Reshaping a minibinder for a bacterial mannitol transport protein

The starting design is an 86-residue helical minibinder that rests its first, third and fourth helices against the target, the PTS system mannitol-specific IIC component from Bacillota. The target sequence used here may be just one domain of that protein.

Target sequence: MKGKKIEKKISKIVVACDAGMGSSAMGASTLKNKLKQAGVDVEVVNTAIDQIPGDADLVITHESLAQRAKSHAPKAEHISIKNFIGSPVYDELVERLSK

Starting design: SSEARRFLIEMYLFALKNLPGKRGRLRRLKERIMRTGNLDDFARTFSRSFARQEDRLLEEAKSPEDQPRRMAEIFLDEMEAWLARQ

Co-folded model of the target and the binder:
């Protein structure tokens, strides 16, 4: 095992938007499917920003909401995206987490 | 809201890509929804409808790319159903 216990483990990913609805739900489902097909065991949820759980390891938000998300969940890793639907970030995350 | 407007535009462009035979219908439905001024309700209603179907979509998927057409079809159906209730 090359440093898995030393590296920060991603167990929970949150796809967040202002209302916790709409495209973040679609984005979360897209990521869930890609992780499932790759055999990666990581929890994915969609929430409103003010409902991001304290145990979130990675938060994905639209770039217009990034500062609010970072303020609400300062300990999480943050990725800002332009579109929830069709973002290249999901494939990049699957590759990163499949190691 | 700006989030609901962004959602509608994002899903519309996604649906155009994945349902090319439905471009005219998609454009007309998008324009009708925009004219209602009730975009937050549309986004919330769609989210509930999608949540009811998500488990089936995930169970039926055979590859990482198996969802786009089905998601676009759900979006089209919800546009029609939501407008019928306006």
């Amino acid at each position: 095992m090359k440093g898995k216990k030393i590296e920060k483990k991603i167990s929970k990913i949150v796809v967040a938007c202002d209302a916790g609805m709409g495209s973040s739900a679609m984005g979360a489902s897209t990521l869930k499917n890609k992780l499932k097909q790759a055999g990666v065991d990581v929890e994915v949820v969609n929430t409103a920003i003010d409902q991001i759980p304290g145990d979130a390891d990675l938060v994905i938000t639209h770039e217009s909401l990034a500062q609010r998300a970072k303020s609400h969940a300062p300990k999480a890793e943050h990725i800002s995206i332009k579109n929830f639907i069709g973002s290249p970030v999901y494939d990049e995350l699957v590759e990163r987490l499949s190691k | 809201s700006s989030e609901a407007r962004r959602f509608l535009i994002e899903m519309y462009l996604f649906a155009l890509k994945n349902l090319p035979g439905k471009r005219g219908r998609l454009r007309r439905l998008k324009e009708r929804i925009m004219r209602t001024g009730n975009l937050d309700d549309f986004a919330r209603t769609f989210s509930r409808s999608f949540a009811r179907q998500e488990d089936r979509l995930l169970e039926e998927a055979k590859s990482p790319e198996d969802q786009p057409r089905r998601m676009a079809e759900i979006f089209l159906d919800e546009m029609e159903a939501w407008l019928a209730r306006q």

The binder's first helix reaches the target loops around D18 and I85. Its third helix runs from the loop holding target M21 and G22 along the target helix that carries M26, S29, K32 and N33, where the fourth helix joins it. Each new design is made from the best so far, the current lead, and compared with it. All structures and binding effects here are computed, so read them as predictions rather than measurements.

What would you predict A43H does to target engagement? Probably much stronger engagement. Alanine at this spot in the third helix only grazes target M21 and G22, whereas histidine settles against M21. The larger side chain plausibly covers more of that methionine, although binder E10 loses contact with target N83. This design becomes the current lead.

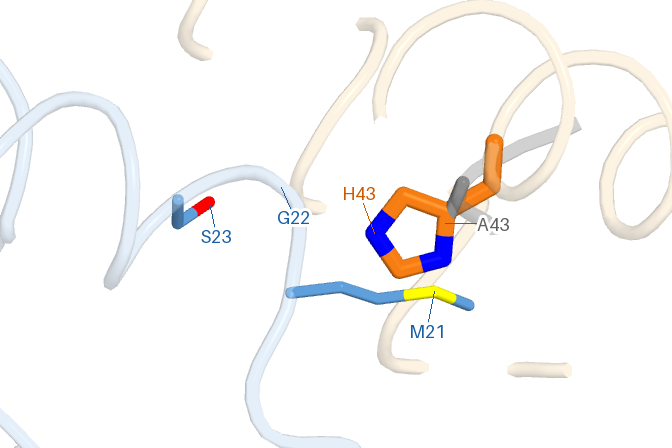
A43H beside target M21, G22 and S23, with the old side chain gray, the new one orange and target residues blue. The close-ups each come from a single predicted structure, whose polar contacts are dashed; the text goes by what most predictions agree on, which may be fewer bonds.

True or false: the S47N design binds less tightly than the current lead? False; predicted binding is roughly equal. Serine and asparagine both lie against target M21 and hydrogen bond to the backbone of target G22, so either seems able to do this job in the third helix. The lead keeps serine.

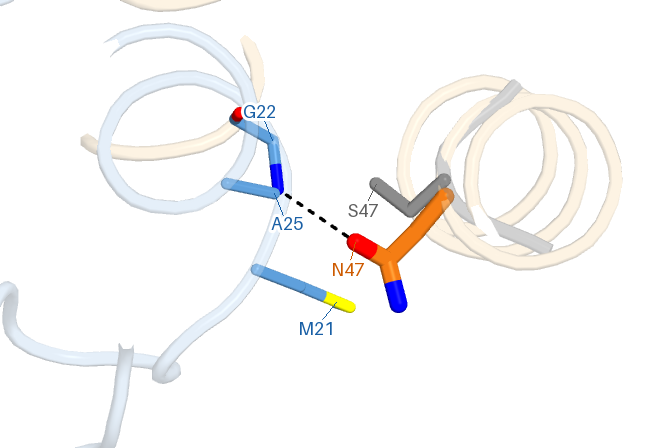
S47N with target M21, G22 and A25.

How would binding shift if the binder took on K62D? It would likely weaken. This loop position only brushes target Q37 with either side chain. Elsewhere, hydrogen bonds from binder E10 to target S23 and from the binder's S63 backbone to target N33 disappear, so the effect may be indirect. Lysine stays.

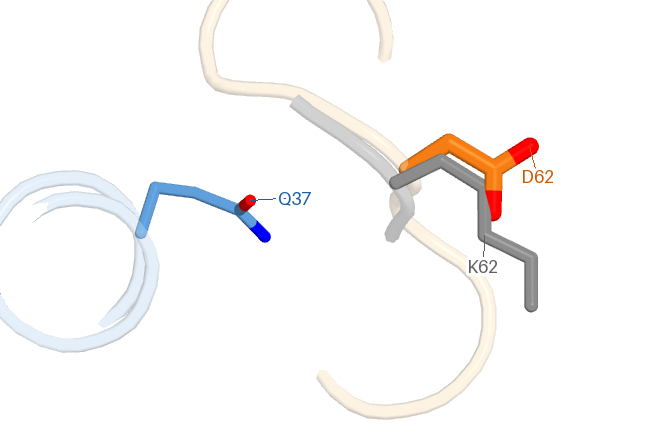
K62D near target Q37.

Is the Q67D design a stronger or weaker binder than the current lead? Much weaker, by prediction. From the fourth helix, glutamine hydrogen bonds to the side chain and backbone of target S29 and leans on target N33. Aspartate makes no lasting contact. It is probably too short, and its charge may be costly to place here. The replacement is dropped.

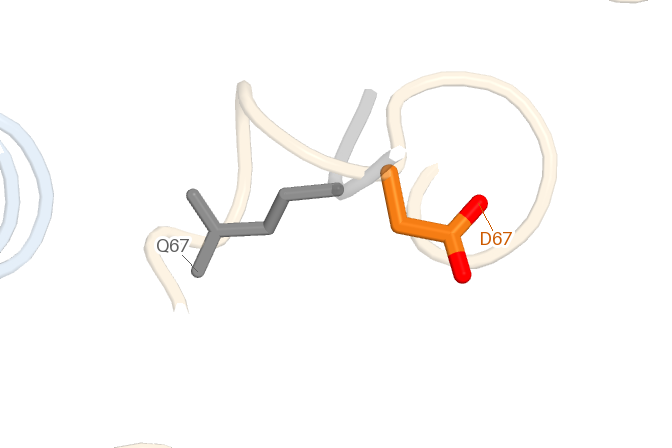
Q67D with the old binder laid onto the new pose, and no target residue near enough to draw.

Judge the Q67L design: does binding drop? No, it is expected to hold steady. Leucine gives up the hydrogen bonds to target S29 but still touches target N33, suggesting that nonpolar contact can stand in for those bonds. The lead is unchanged.

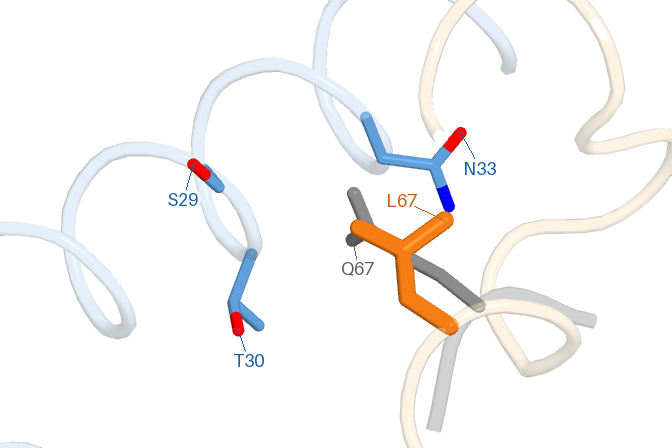
Q67L with target S29, T30 and N33.

What consequence would L58Y have for engagement? Probably far weaker engagement. Leucine in the third helix sits against target K32 and N33, with its backbone hydrogen bonded to target K36. Tyrosine keeps N33 but trades the others for hydrogen bonds to target S29. The binder's A61 and S63 also lose their backbone bonds to target Q37 and N33, so the bulky ring may unseat this end of the interface. Leucine is retained.

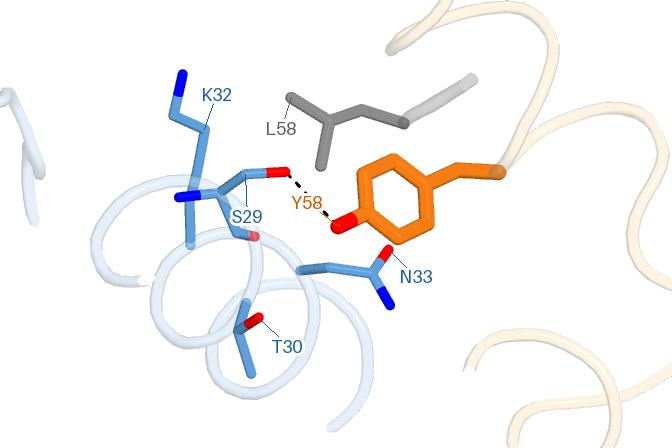
L58Y with target S29, T30, K32 and N33.

True or false: E10Y loosens the binder's hold? True, and the predicted loss is large. Glutamate in the first helix hydrogen bonds to target S23 and contacts target I85, while tyrosine merely skims target H62 and K82. A compact hydrogen bond acceptor appears to suit this site better than a large ring, and the lead keeps it.

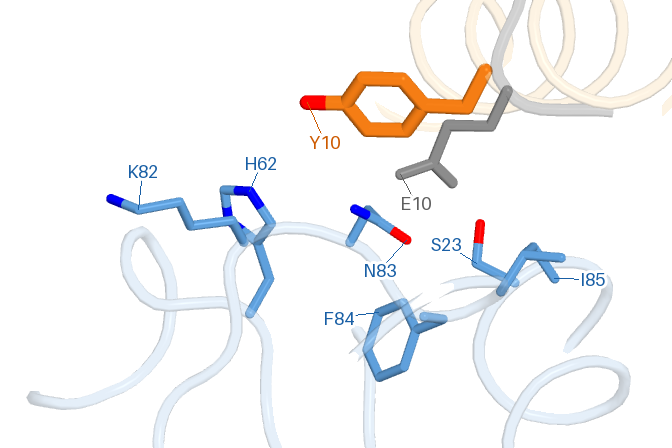
E10Y among target S23, H62, K82, N83, F84 and I85.

How would binding respond to M71R? It would likely weaken sharply. Like methionine, arginine reaches from the fourth helix to target M26, and it adds a hydrogen bond to target S29. However, binder E54 loses its hold on S29, and binder E10 its bond to target S23. Arginine may compete for S29 while bringing charge into a nonpolar contact. Methionine stays.

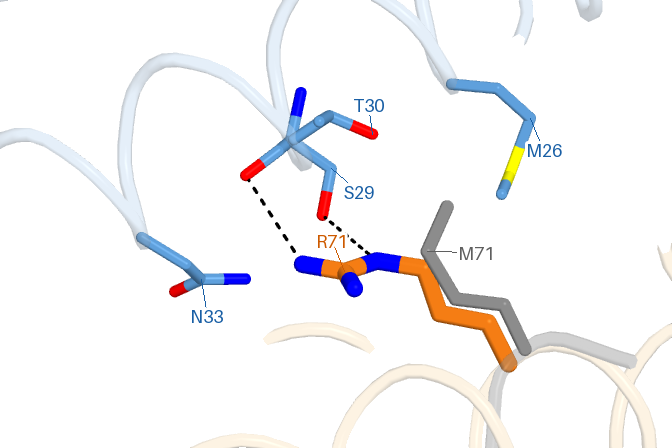
M71R with target M26, S29, T30 and N33.

Does F50A make a stronger or weaker binder? A far weaker one, in the model. The phenylalanine in the third helix covers target A25, M26 and S29. With alanine, the binder cannot be placed reliably on the target, so there are no new contacts to interpret. The ring is probably a central hydrophobic anchor, and it remains.

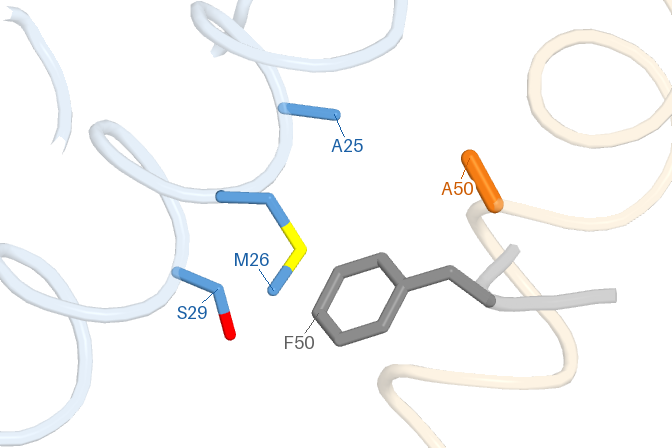
F50A laid onto the earlier design's pose, with target A25, M26 and S29.

Judge M11A: does binding to the target drop? No, it is predicted to climb. Methionine in the first helix presses on target M26 and I85, which alanine hardly reaches. Other residues step in: binder F14 meets target M26, binder R6 meets target H62, and binder E10 regains target N83. Removing bulk may let the helix seat better. The current lead is now A43H+M11A.

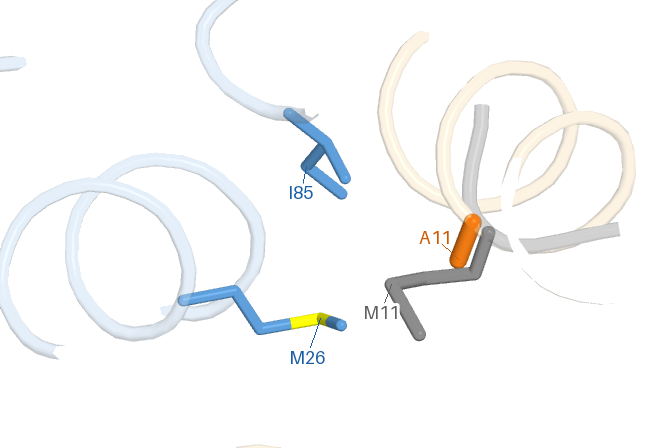
M11A with target M26 and I85.

What would you expect of engagement after E54Q? Probably a steep fall. Glutamate in the third helix nestles against target S29, hydrogen bonds to it and forms a salt bridge with target K32. Glutamine keeps only the hydrogen bond. Since the two are similar in size, the lost charge pairing is a likely cause, though binder E10 and A61 also lose hydrogen bonds. Glutamate is kept.

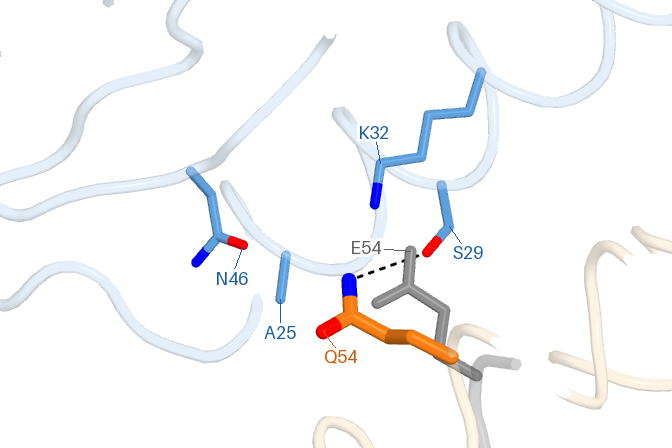
E54Q with target A25, S29, K32 and N46.

True or false: the S47A design binds less tightly than the current lead? True, modelled binding is weaker. Alanine still touches target M21 but cannot hydrogen bond to the backbone of target G22. Binder H43 picks up a bond there, apparently without making up the loss. Together with the tolerated asparagine, this argues for a hydrogen bond donor at position 47. The lead stands.

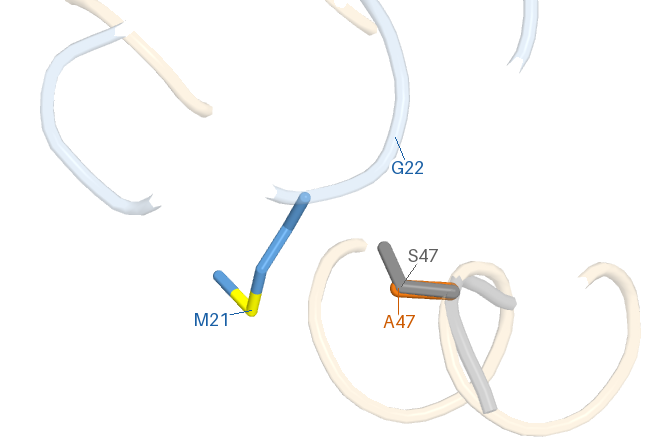
S47A with target M21 and G22.

How would binding shift with K62N? It would likely weaken. Asparagine, like lysine, makes only glancing contact with target Q37, so the contacts do not explain the result. Both replacements at this position remove a positive charge, which might matter indirectly. Lysine stays again.

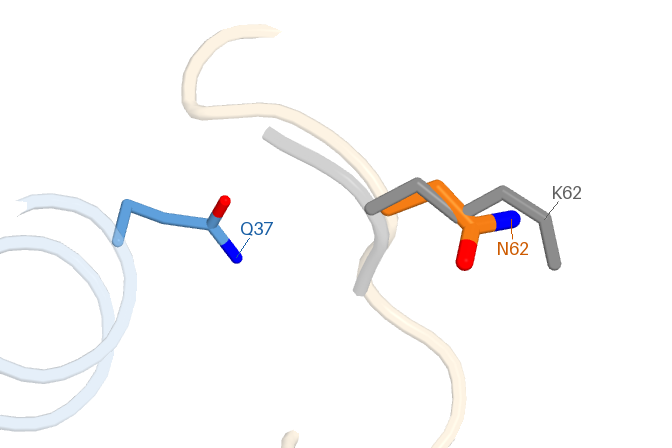
K62N near target Q37.

Is E54W+M71R stronger or weaker than the current lead? It is predicted to be far weaker. Tryptophan rests on target S29 without glutamate's hydrogen bond or its salt bridge to target K32. Arginine leaves target M26 and bonds to target T30, while binder F14 and H43 lose their contacts with target M26 and M21. The blame cannot be divided, although M71R fared badly alone in an earlier lead. Neither replacement is kept.

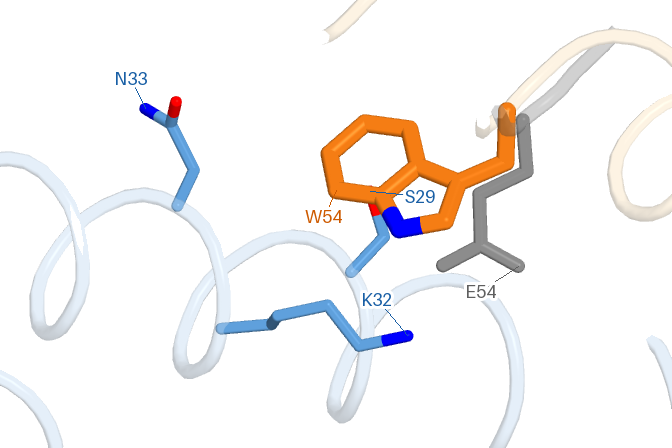
E54W with target S29, K32 and N33.

Judge S47N+Q67F: does binding drop? No, computed binding improves. Asparagine preserves serine's contacts with target M21 and G22. Phenylalanine exchanges glutamine's hydrogen bonds for a broad contact across target S29, T30 and N33. Binder H43 also gains a bond to the target M21 backbone, while binder R6 and A61 lose their links to target H62 and Q37. The ring's wider coverage is a tempting explanation, since S47N alone changed little, but that was before M11A, and Q67F has not been tried alone. The pair shares the credit and joins the current lead.

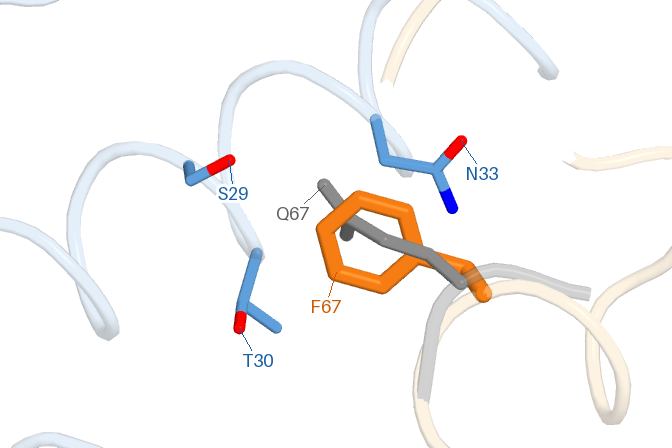
Q67F with target S29, T30 and N33.

What would F7Q do to target engagement? Probably weaken it. Phenylalanine in the first helix lies over target G22 and S23. Glutamine touches target M21, S23 and F84 and forms hydrogen bonds with S23 and the S24 backbone. Meanwhile, binder E3 loses target A19, and binder H43 loses its bond to target M21. The new polar contacts may not repay the cost of shedding water and losing the ring. Phenylalanine remains.

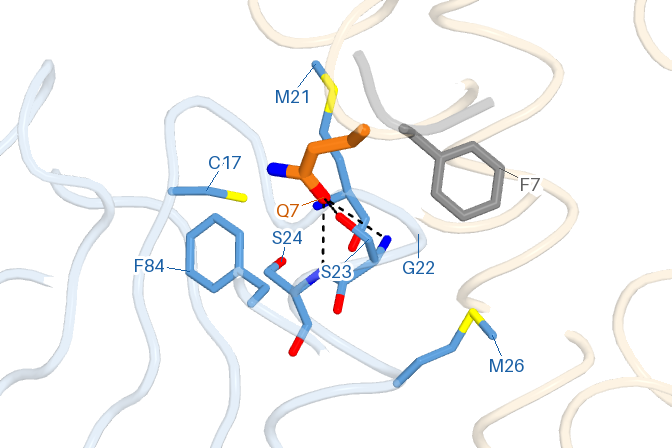
F7Q with target M21, G22, S23, S24 and F84 among the residues drawn.

True or false: the E3D design binds less tightly than the current lead? False; predicted binding is about equal. Glutamate in the first helix contacts target C17, D18 and A19 and bonds to the backbone of the latter two, but sits near the negative charge of D18. The shorter aspartate scarcely reaches this loop, so lost bonds and eased repulsion may cancel. The lead is unchanged.

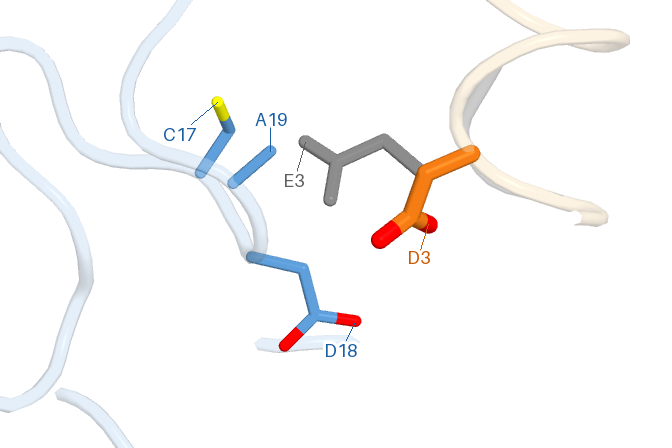
E3D with target C17, D18 and A19.

The best design overall is M11A+A43H+S47N+Q67F. It is predicted to bind far better than the starting design, with a confidently modelled interface.

Final design: SSEARRFLIEAYLFALKNLPGKRGRLRRLKERIMRTGNLDDFHRTFNRSFARQEDRLLEEAKSPEDFPRRMAEIFLDEMEAWLARQ

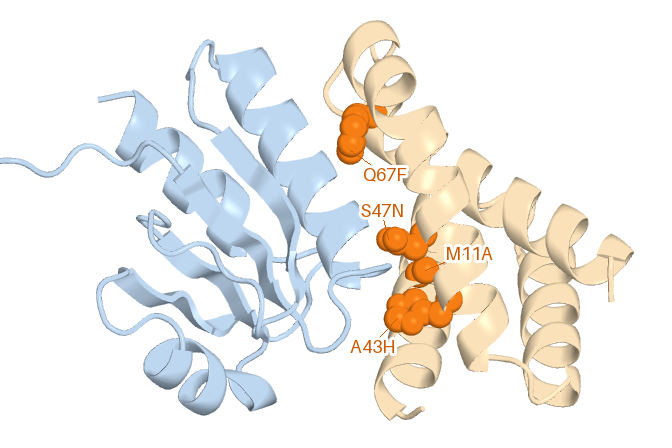
The final complex, with the target pale blue, the binder pale orange and side chains that differ from the start as orange spheres.

The predictions favor a binder that covers target M26 and its surroundings with hydrophobic side chains: F50, supported by F14, F46 and M71, with F7 over target G22 and S23, and L58 against target K32 and N33. They also favor glutamate at binder position 10, for target S23 and the I85 loop, and at 54, for target S29 and K32. The target's M21 loop suits histidine at binder position 43 and a small hydrogen bond donor at 47. Binder position 11 does better small, 62 does best as lysine, and 67 needs an uncharged side chain long enough to reach target N33, with phenylalanine alongside N47 faring best. Position 3 accepts either acidic residue.

The same predictions argue against tyrosine at binder positions 10 and 58, aspartate at 67, arginine at 71, and losing either the charge at 54 or the rings at 7 and 50. A new hydrogen bond is a poor guide by itself: several designs gain one, disturb existing contacts and are predicted to bind more weakly.